# Mutations in a minibinder against the flagellar assembly factor FliW

The target is FliW from Thermoanaerobacter pseudethanolicus.

Target sequence: MQINTKNFGIIEYNPDDVIYFEEGIPGFEDLHNFLIITDNREDMPFKWLQAIDNTDIAFVVIDPRVFKPNYTFEIDEELIQALQIEDINHLLIYVIVVIPDEIEKMTANLKAPIIINAKNNKGKQAILDNDEYLIKHPILEELKNAYSNA

Starting binder: SRLRLSDEPITIVVETKELPNGYLELTFTAGDKTETVRIKRPKSKAMLRLYNFLFSLEFMSKNGLLKKGAKYKLKWKEKGNVIIYDVYAYKKE

Here is the predicted structure of the unmutated complex.
């Protein structure tokens, strides 16, 4: 199948790779069908969560453990039931990246991870109860904390 | 108005030197500006590339090489222990 995307032009996808968000994403509750797009030519850890239902909408996402290796959260009953989780090793974890005019100040929403059950392709954006995690969490400062302790 | 890329980039060279004990020494150079940092070796190549990319932008910003509100396009290449970033400004026609 094909869609014409704003950021990637025409892409082909297998319908079996579509990720279903029953509640959508906060602010985009009417968008239910998404793809994860990776551009391997960039060799960067970013991916895109591309809406199928509105091809103008895509979110830049990253696995938060790339820049914050100790990122963790509890998986509660609500999340287990919503995603039909049988094995936590089936979960993919992403966070939305926001890129301001000063690109080096890019942030990740560590407070609201996107969680995907790769076994059944169900997705949900959860909101965590950890005050340490910010909606606009600075990525460069986390990288410095993880690796630049001299 | 339409935007075009500048003819001359700002070039930033990042050199990586392996240190004993699993550390890396990164040297960022643009013209006569330089900064050297030592980091623990990241667990993956992708982590190191993200660090080099964001630190290079911060290095440019604190040395006055980026203008507030301007848009830029980066082209880069890597050979061995060296990464070269060429940073082109978008200009109004």
């Amino acid at each position: 199948m094909q869609i014409n995307t704003k950021n990637f032009g025409i892409i082909e996808y297998n319908p079996d790779d579509v990720i279903y968000f029953e509640e959508g994403i906060p602010g985009f509750e009417d968008l239910h069908n998404f793809l994860i797009i990776t551009d391997n030519r960039e060799d960067m850890p970013f991916k895109w969560l591309q809406a199928i239902d509105n091809t103008d909408i895509a979110f830049v996402v990253i696995d938060p453990r790339v820049f914050k290796p100790n990122y963790t959260f509890e998986i509660d009953e609500e999340l287990i039931q919503a995603l039909q989780i049988e094995d936590i090793n089936h979960l993919l974890i992403y966070v939305i990246v926001v890129i301001p005019d000063e690109i080096e100040k890019m942030t990740a929403n560590l407070k609201a991870p996107i969680i995907i059950n790769a076994k059944n392709n169900k997705g949900k954006q959860a909101i965590l109860d950890n005050d340490e995690y910010l909606i606009k969490h600075p990525i460069l400062e986390e990288l410095k904390n993880a690796y630049s302790n001299a | 108005s339409r935007l075009r890329l500048s003819d001359e980039p700002i070039t930033i060279v990042v050199e990586t030197k392996e240190l004993p004990n699993g550390y890396l020494e990164l040297t960022f150079t643009a013209g006569d500006k330089t900064e050297t940092v030592r980091i623990k070796r990241p667990k993956s190549k992708a982590m190191l590339r993200l660090y080099n990319f964001l630190f290079s932008l911060e290095f440019m910003s604190k040395n006055g090489l980026l203008k507030k509100g301007a848009k830029y396009k980066l082209k880069w290449k890597e050979k061995g222990n060296v990464i070269i970033y060429d940073v082109y400004a978008y200009k109004k026609e």

All structures and binding outcomes here are computed predictions, not experimental measurements.

## Step 1: methionine 47 to proline

In the starting design, the first reference, Met47 of the binder's helix rests against the target's Val66 and Tyr147. The mutation is predicted to boost binding and is carried forward.

Proline makes no lasting contact, but the binder shifts: its Ser44 hydrogen bonds to target Asp63 and its Leu50 reaches target Ile62, while its Lys40 releases target Tyr147. The benefit therefore seems indirect, perhaps arising from a stiffer backbone near the start of the helix.

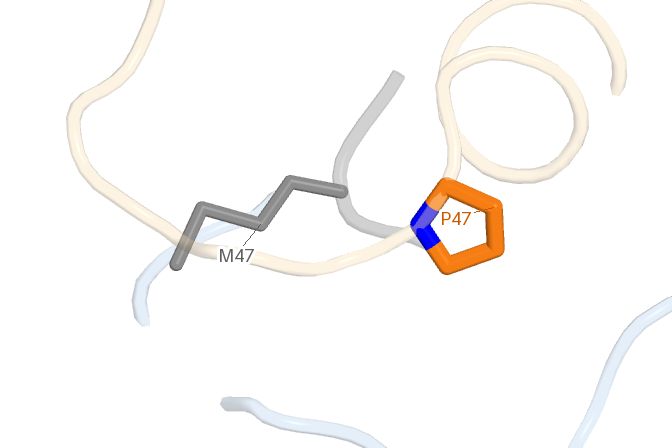
Methionine 47 to proline, with the old side chain gray and the new one orange; target residues, blue when drawn, are out of range here. The close-ups each come from a single predicted structure, whose polar contacts are dashed; the text counts only contacts that most of the models share.

## Step 2: isoleucine 39 to arginine, asparagine 52 to glutamine, lysine 68 to glutamate

Binder Ile39 lies against target Tyr147, Asn52 has no stable partner, and Lys68 grazes target Glu102. Together the mutations are predicted to weaken binding greatly, and the reference stands. No reliable pose emerges. Putting a charge at a hydrophobic contact may hurt, but the three effects cannot be separated.

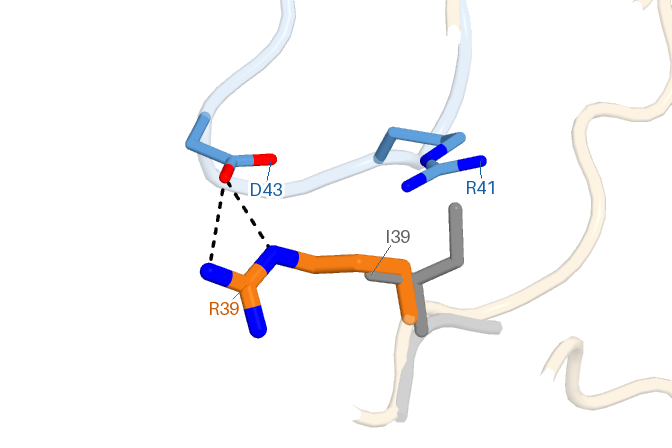
Isoleucine 39 to arginine, with target Arg41 and Asp43.

## Step 3: phenylalanine 53 to histidine

On the binder's helix, Phe53 covers the target's Met44, Pro45 and Phe46. The histidine variant is less likely to bind, by the model, and is dropped. It docks differently, with His53 touching target Ile103 and hydrogen bonding to the backbone of target Pro100. The more polar ring probably suits the original hydrophobic patch less well.

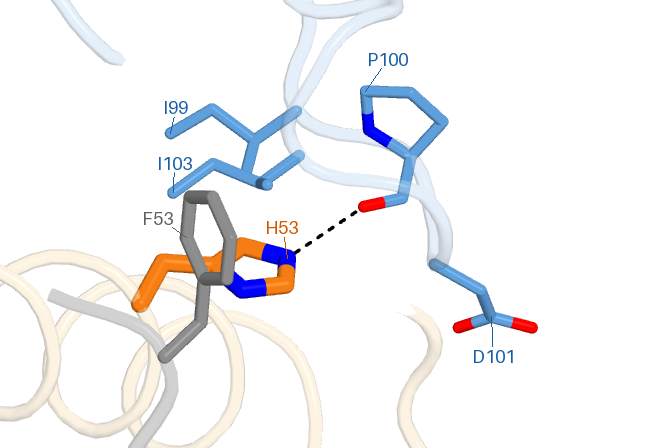
Phenylalanine 53 to histidine, with target Ile99, Pro100, Asp101 and Ile103.

## Step 4: serine 61 to alanine, alanine 70 to isoleucine, tyrosine 90 to phenylalanine

The binder's helical Ser61 brushes target Glu104, its loop residue Ala70 brushes target Asp101 and Glu102, and its strand residue Tyr90 has no regular contact. The combination is predicted to strengthen binding and becomes the reference.

Ala61 now sits against target Glu104, while Ile70 stays marginal and Phe90 remains without a partner. Alanine's preference for helices may help, although no single mutation can be credited.

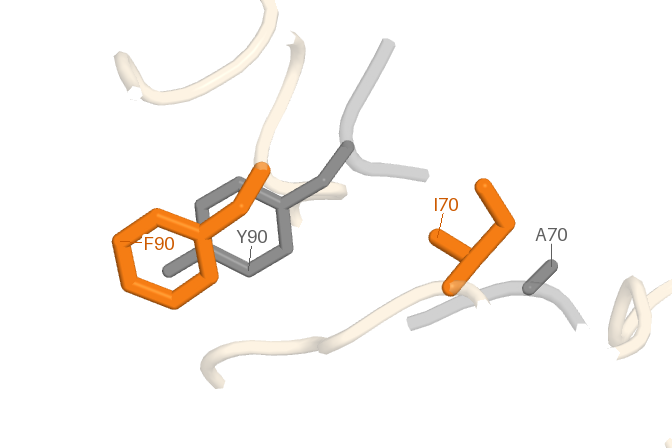
Alanine 70 to isoleucine and tyrosine 90 to phenylalanine, with no target residue near enough to draw.

## Step 5: lysine 73 to histidine

Lys73, on the binder's fourth strand, only just reaches target Glu42. Predicted binding is essentially unchanged, so lysine stays. His73 hydrogen bonds to target Asp43 and binder Lys71 gains a salt bridge to target Asp101, but binder Ala61 leaves target Glu104. These exchanges may roughly cancel.

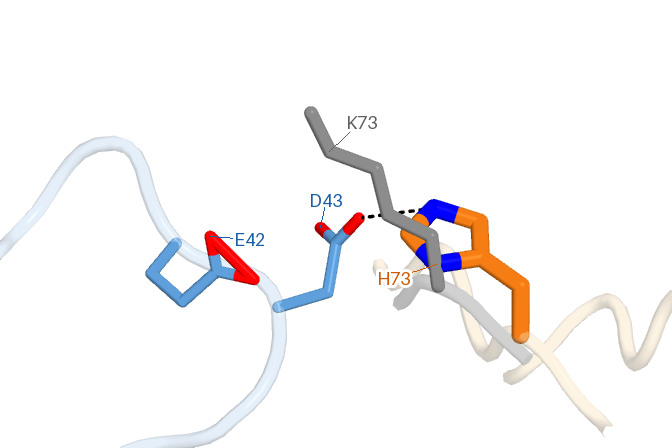
Lysine 73 to histidine, with target Glu42 and Asp43.

## Step 6: arginine 49 to asparagine, glutamate 58 to isoleucine, lysine 68 to glutamate

Binder Arg49 forms a salt bridge with target Asp39 and leans on target Pro45. Binder Glu58 meets target Lys144, and Lys68 grazes target Glu102. The mutations are predicted to diminish binding and are discarded.

In a shifted pose, Asn49 hydrogen bonds to the backbone of target Asp43, Ile58 touches target Glu104 and Leu140, and Glu68 lacks a partner. Losing complementary charges along the helix is a plausible cause, though not one tested separately.

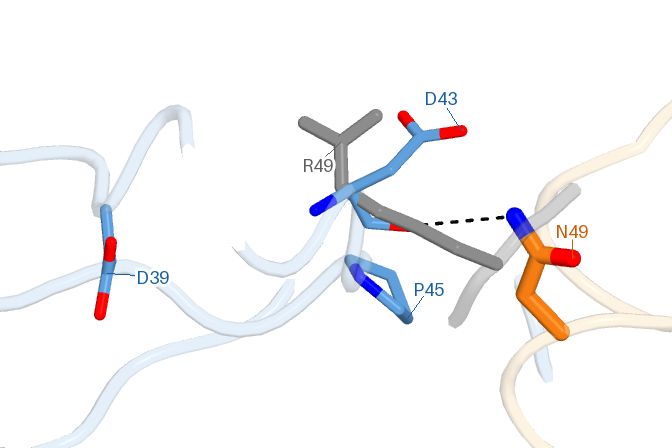
Arginine 49 to asparagine, with target Asp39, Asp43 and Pro45.

## Step 7: leucine 74 to phenylalanine

Leu74, on the binder's fourth strand, contacts target Met44. Phenylalanine is predicted to weaken binding and is not kept. Its backbone hydrogen bonds to target Asn40, and the binder moves, drawing its Leu50 away from target Phe46, Ile62 and Val66. The bulkier ring may be accommodated at the expense of the helix's packing.

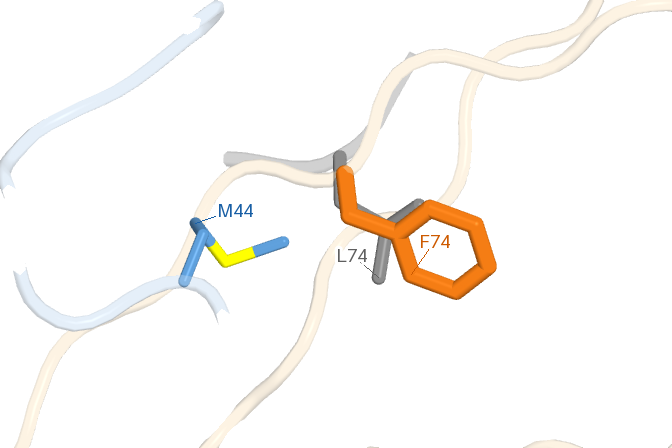
Leucine 74 to phenylalanine, with target Met44.

## Step 8: leucine 54 to methionine

From the binder's helix, Leu54 nestles against target Ile139 and Leu140. With methionine the design is far less likely to bind, by the model, and leucine remains. Met54 instead meets target Met44, Phe46 and Tyr147 in another pose. Both side chains are hydrophobic, which suggests that leucine's branched shape matters here.

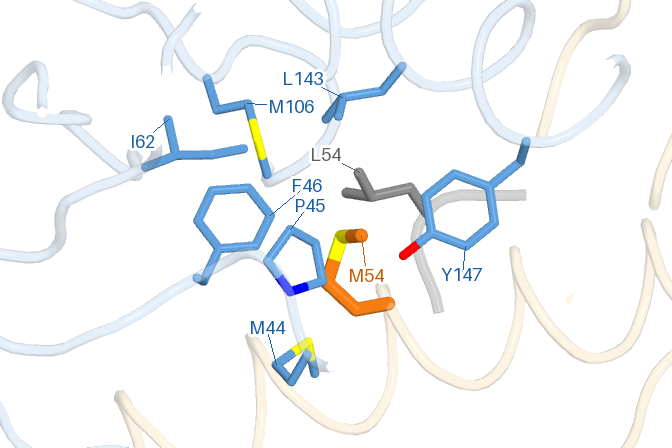
Leucine 54 to methionine, with target residues including Met44, Phe46 and Tyr147.

## Step 9: leucine 48 to proline, phenylalanine 53 to histidine, lysine 68 to aspartate

Binder Leu48 has no consistent contact, Phe53 covers target Met44 through Phe46, and Lys68 skims target Glu102. This set is predicted to diminish binding sharply and is rejected. The model cannot place the binder with confidence. His53 is already unfavorable alone in step 3, and a second consecutive proline may distort the helix.

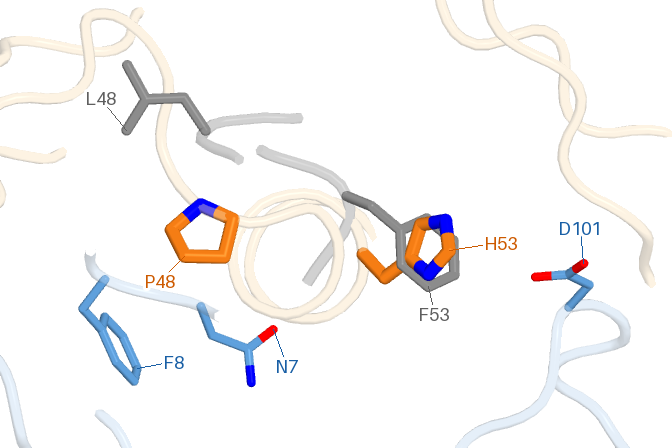
Phenylalanine 53 to histidine and leucine 48 to proline, with target Asn7, Phe8 and Asp101.

## Step 10: phenylalanine 55 to isoleucine

Binder Phe55 presses on Leu143 and Tyr147 in the target's last helix. The mutation is predicted to weaken binding severely, leaving the reference in place. The binder docks another way, with Ile55 on target Met44. A shorter, beta-branched side chain probably cannot match the ring's reach, and it is less suited to a helix.

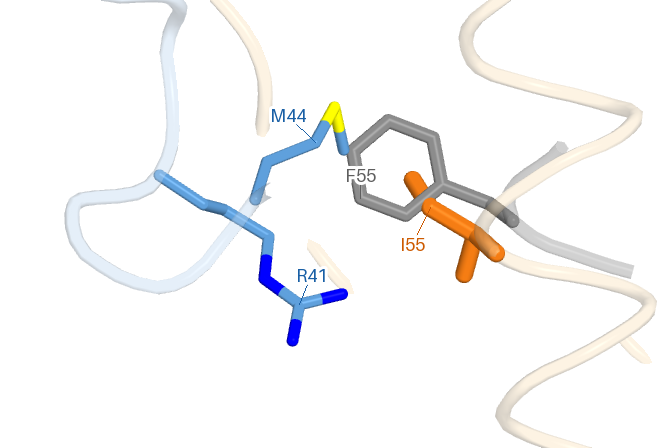
Phenylalanine 55 to isoleucine, with target Arg41 and Met44.

## Step 11: leucine 50 to valine, lysine 68 to arginine, tryptophan 76 to isoleucine

Binder Leu50 sits among target Phe46, Ile62 and Val66, Lys68 grazes target Glu102, and Trp76 engages the target stretch from Asn40 to Pro45. By the model, this variant is much less likely to bind, and it is set aside.

In a different pose, Val50 touches target Phe46 and Ile99, Arg68 hydrogen bonds to target Ser148 and Asn149, and Ile76 meets target Ile103. Valine may underfill leucine's site, but its share of the loss is unknown.

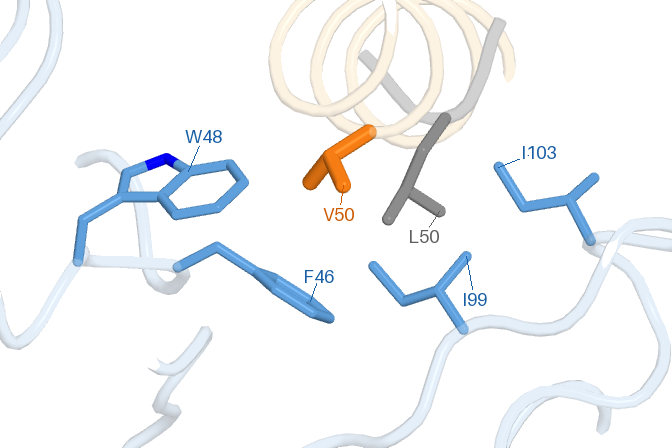
Leucine 50 to valine, with target Phe46, Trp48, Ile99 and Ile103.

## Step 12: tryptophan 76 to serine

Trp76, on the binder's fourth strand, lies against target Arg41 and Pro45 and hydrogen bonds to the target backbone at Asn40, Arg41 and Asp43. Serine is predicted to boost binding greatly and enters the reference.

Ser76 hydrogen bonds to target Glu42 through both backbone and side chain. The pose shifts, and binder Lys40 regains a backbone hydrogen bond to target Tyr147, against which binder Pro42 and Pro47 also settle. Despite its many contacts, the large indole may have held the binder in a less favorable position.

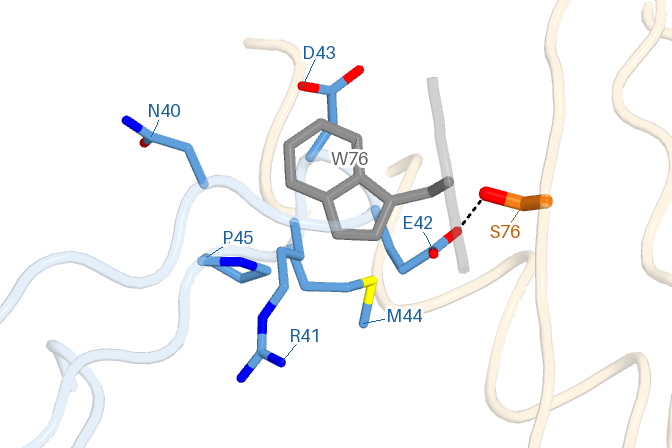
Tryptophan 76 to serine, with target Asn40 through Pro45.

## Step 13: proline 47 to phenylalanine, tyrosine 72 to valine, serine 76 to alanine

Binder Pro47 now rests on target Val66 and Tyr147, Tyr72 brushes target Ile103, and Ser76 bonds to target Glu42. The mutations are predicted to diminish binding steeply, and none is retained. No dependable pose results. Crowding at position 47 and loss of the serine hydroxyl are both possible causes.

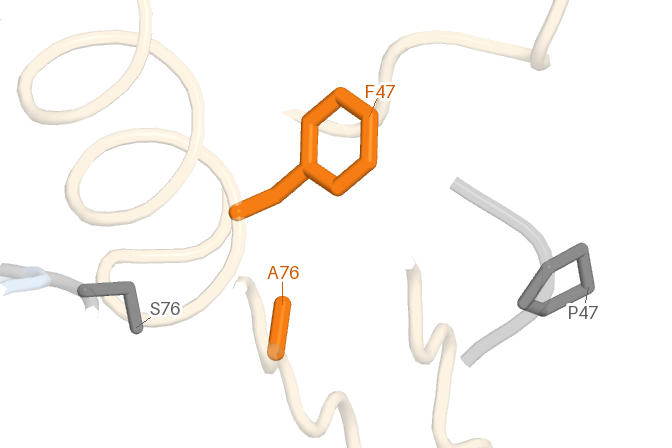
Proline 47 to phenylalanine and serine 76 to alanine, with no target residue in drawing range.

## Step 14: glutamate 15 to serine, proline 47 to leucine, leucine 50 to isoleucine

Binder Glu15 has no lasting contact, Pro47 touches target Val66 and Tyr147, and Leu50 meets target Phe46 and Leu143. The model finds this design far less likely to bind, so the reference holds. Its placement is uncertain, leaving no contacts to explain the loss, although reshaping two packed helix positions could spoil the fit.

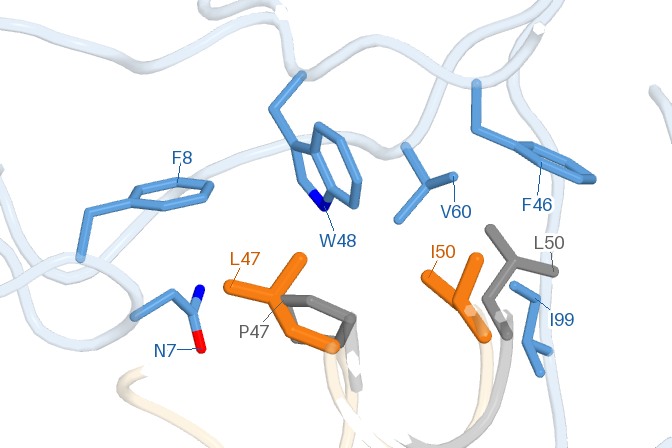
Leucine 50 to isoleucine and proline 47 to leucine, with target residues including Phe46, Trp48 and Val60.

## Step 15: lysine 92 to asparagine

Lys92, near the binder's C terminus, makes glancing contact with target Asp101. Predicted binding stays about level, and the mutation is not adopted. Asn92 has no steady partner, while binder Lys45 gains a salt bridge to target Asp43 and binder Ser76 loses its backbone bond to target Glu42. Position 92 seems peripheral.

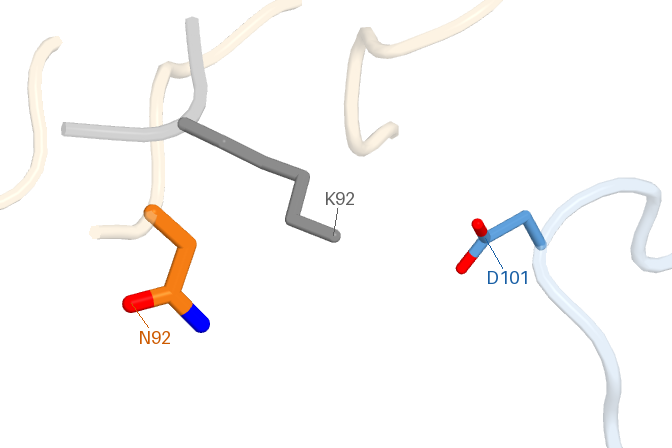
Lysine 92 to asparagine, with target Asp101.

## Step 16: proline 42 to histidine, arginine 49 to histidine, leucine 74 to arginine

Binder Pro42 lies on target Tyr147, Arg49 forms a salt bridge with target Asp43, and Leu74 skims target Glu42. These mutations are predicted to weaken binding drastically and are dropped. The model settles on no trustworthy pose. Disturbing both the tyrosine packing and the salt bridge may be responsible.

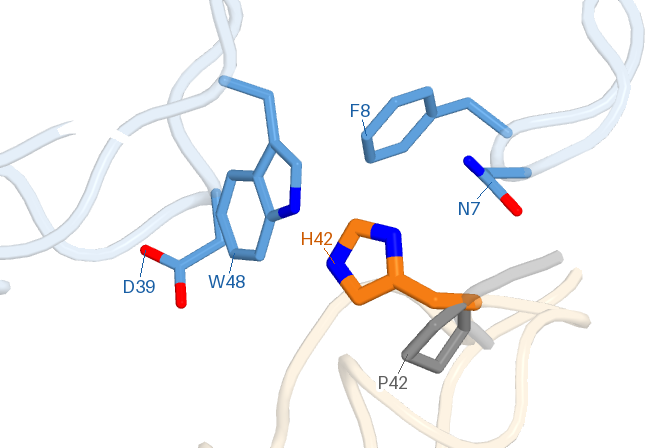
Proline 42 to histidine, with target Asn7, Phe8, Asp39 and Trp48.

## The final design and what FliW favors

The best design is that of step 12, which is predicted to bind far better than the start. It carries methionine 47 to proline, serine 61 to alanine, alanine 70 to isoleucine, tryptophan 76 to serine and tyrosine 90 to phenylalanine.

Final binder: SRLRLSDEPITIVVETKELPNGYLELTFTAGDKTETVRIKRPKSKAPLRLYNFLFSLEFMAKNGLLKKGIKYKLKSKEKGNVIIYDVYAFKKE

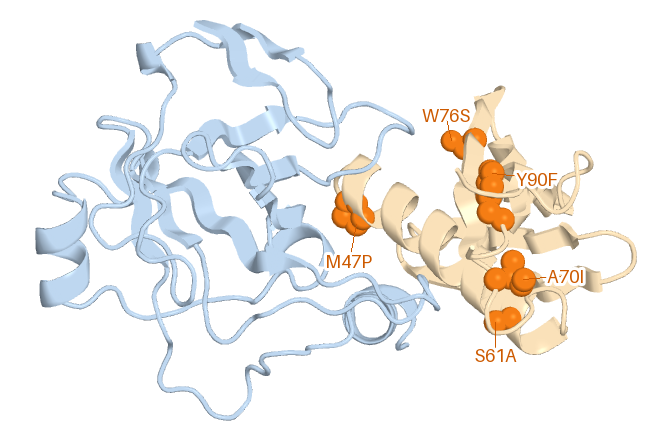
The final complex, with the target pale blue, the binder pale orange and the mutated side chains as orange spheres.

The predictions favor a binder helix with a closely fitted hydrophobic face. Its Pro47 meets target Val66 and Tyr147, its Leu50 target Phe46 and Leu143, its Phe53 target Met44 and Ile103, and its Leu54 target Met106, Ile139 and Leu140. Binder Tyr51, Phe55 and Leu57 extend this face, while binder Ile39, Pro42 and the Lys40 backbone hold target Tyr147.

At the edges, the favored design pairs a positive Arg49 with target Asp43, a negative Glu58 with target Lys144, and a small, polar Ser76 with target Glu42.

Single mutations argue against histidine at binder position 53, methionine at 54, isoleucine at 55, and bulky aromatics at 74 and 76. The case for keeping positions 39, 42, 49, 50 and 58 is less direct, resting on their modelled contacts and on combined mutations.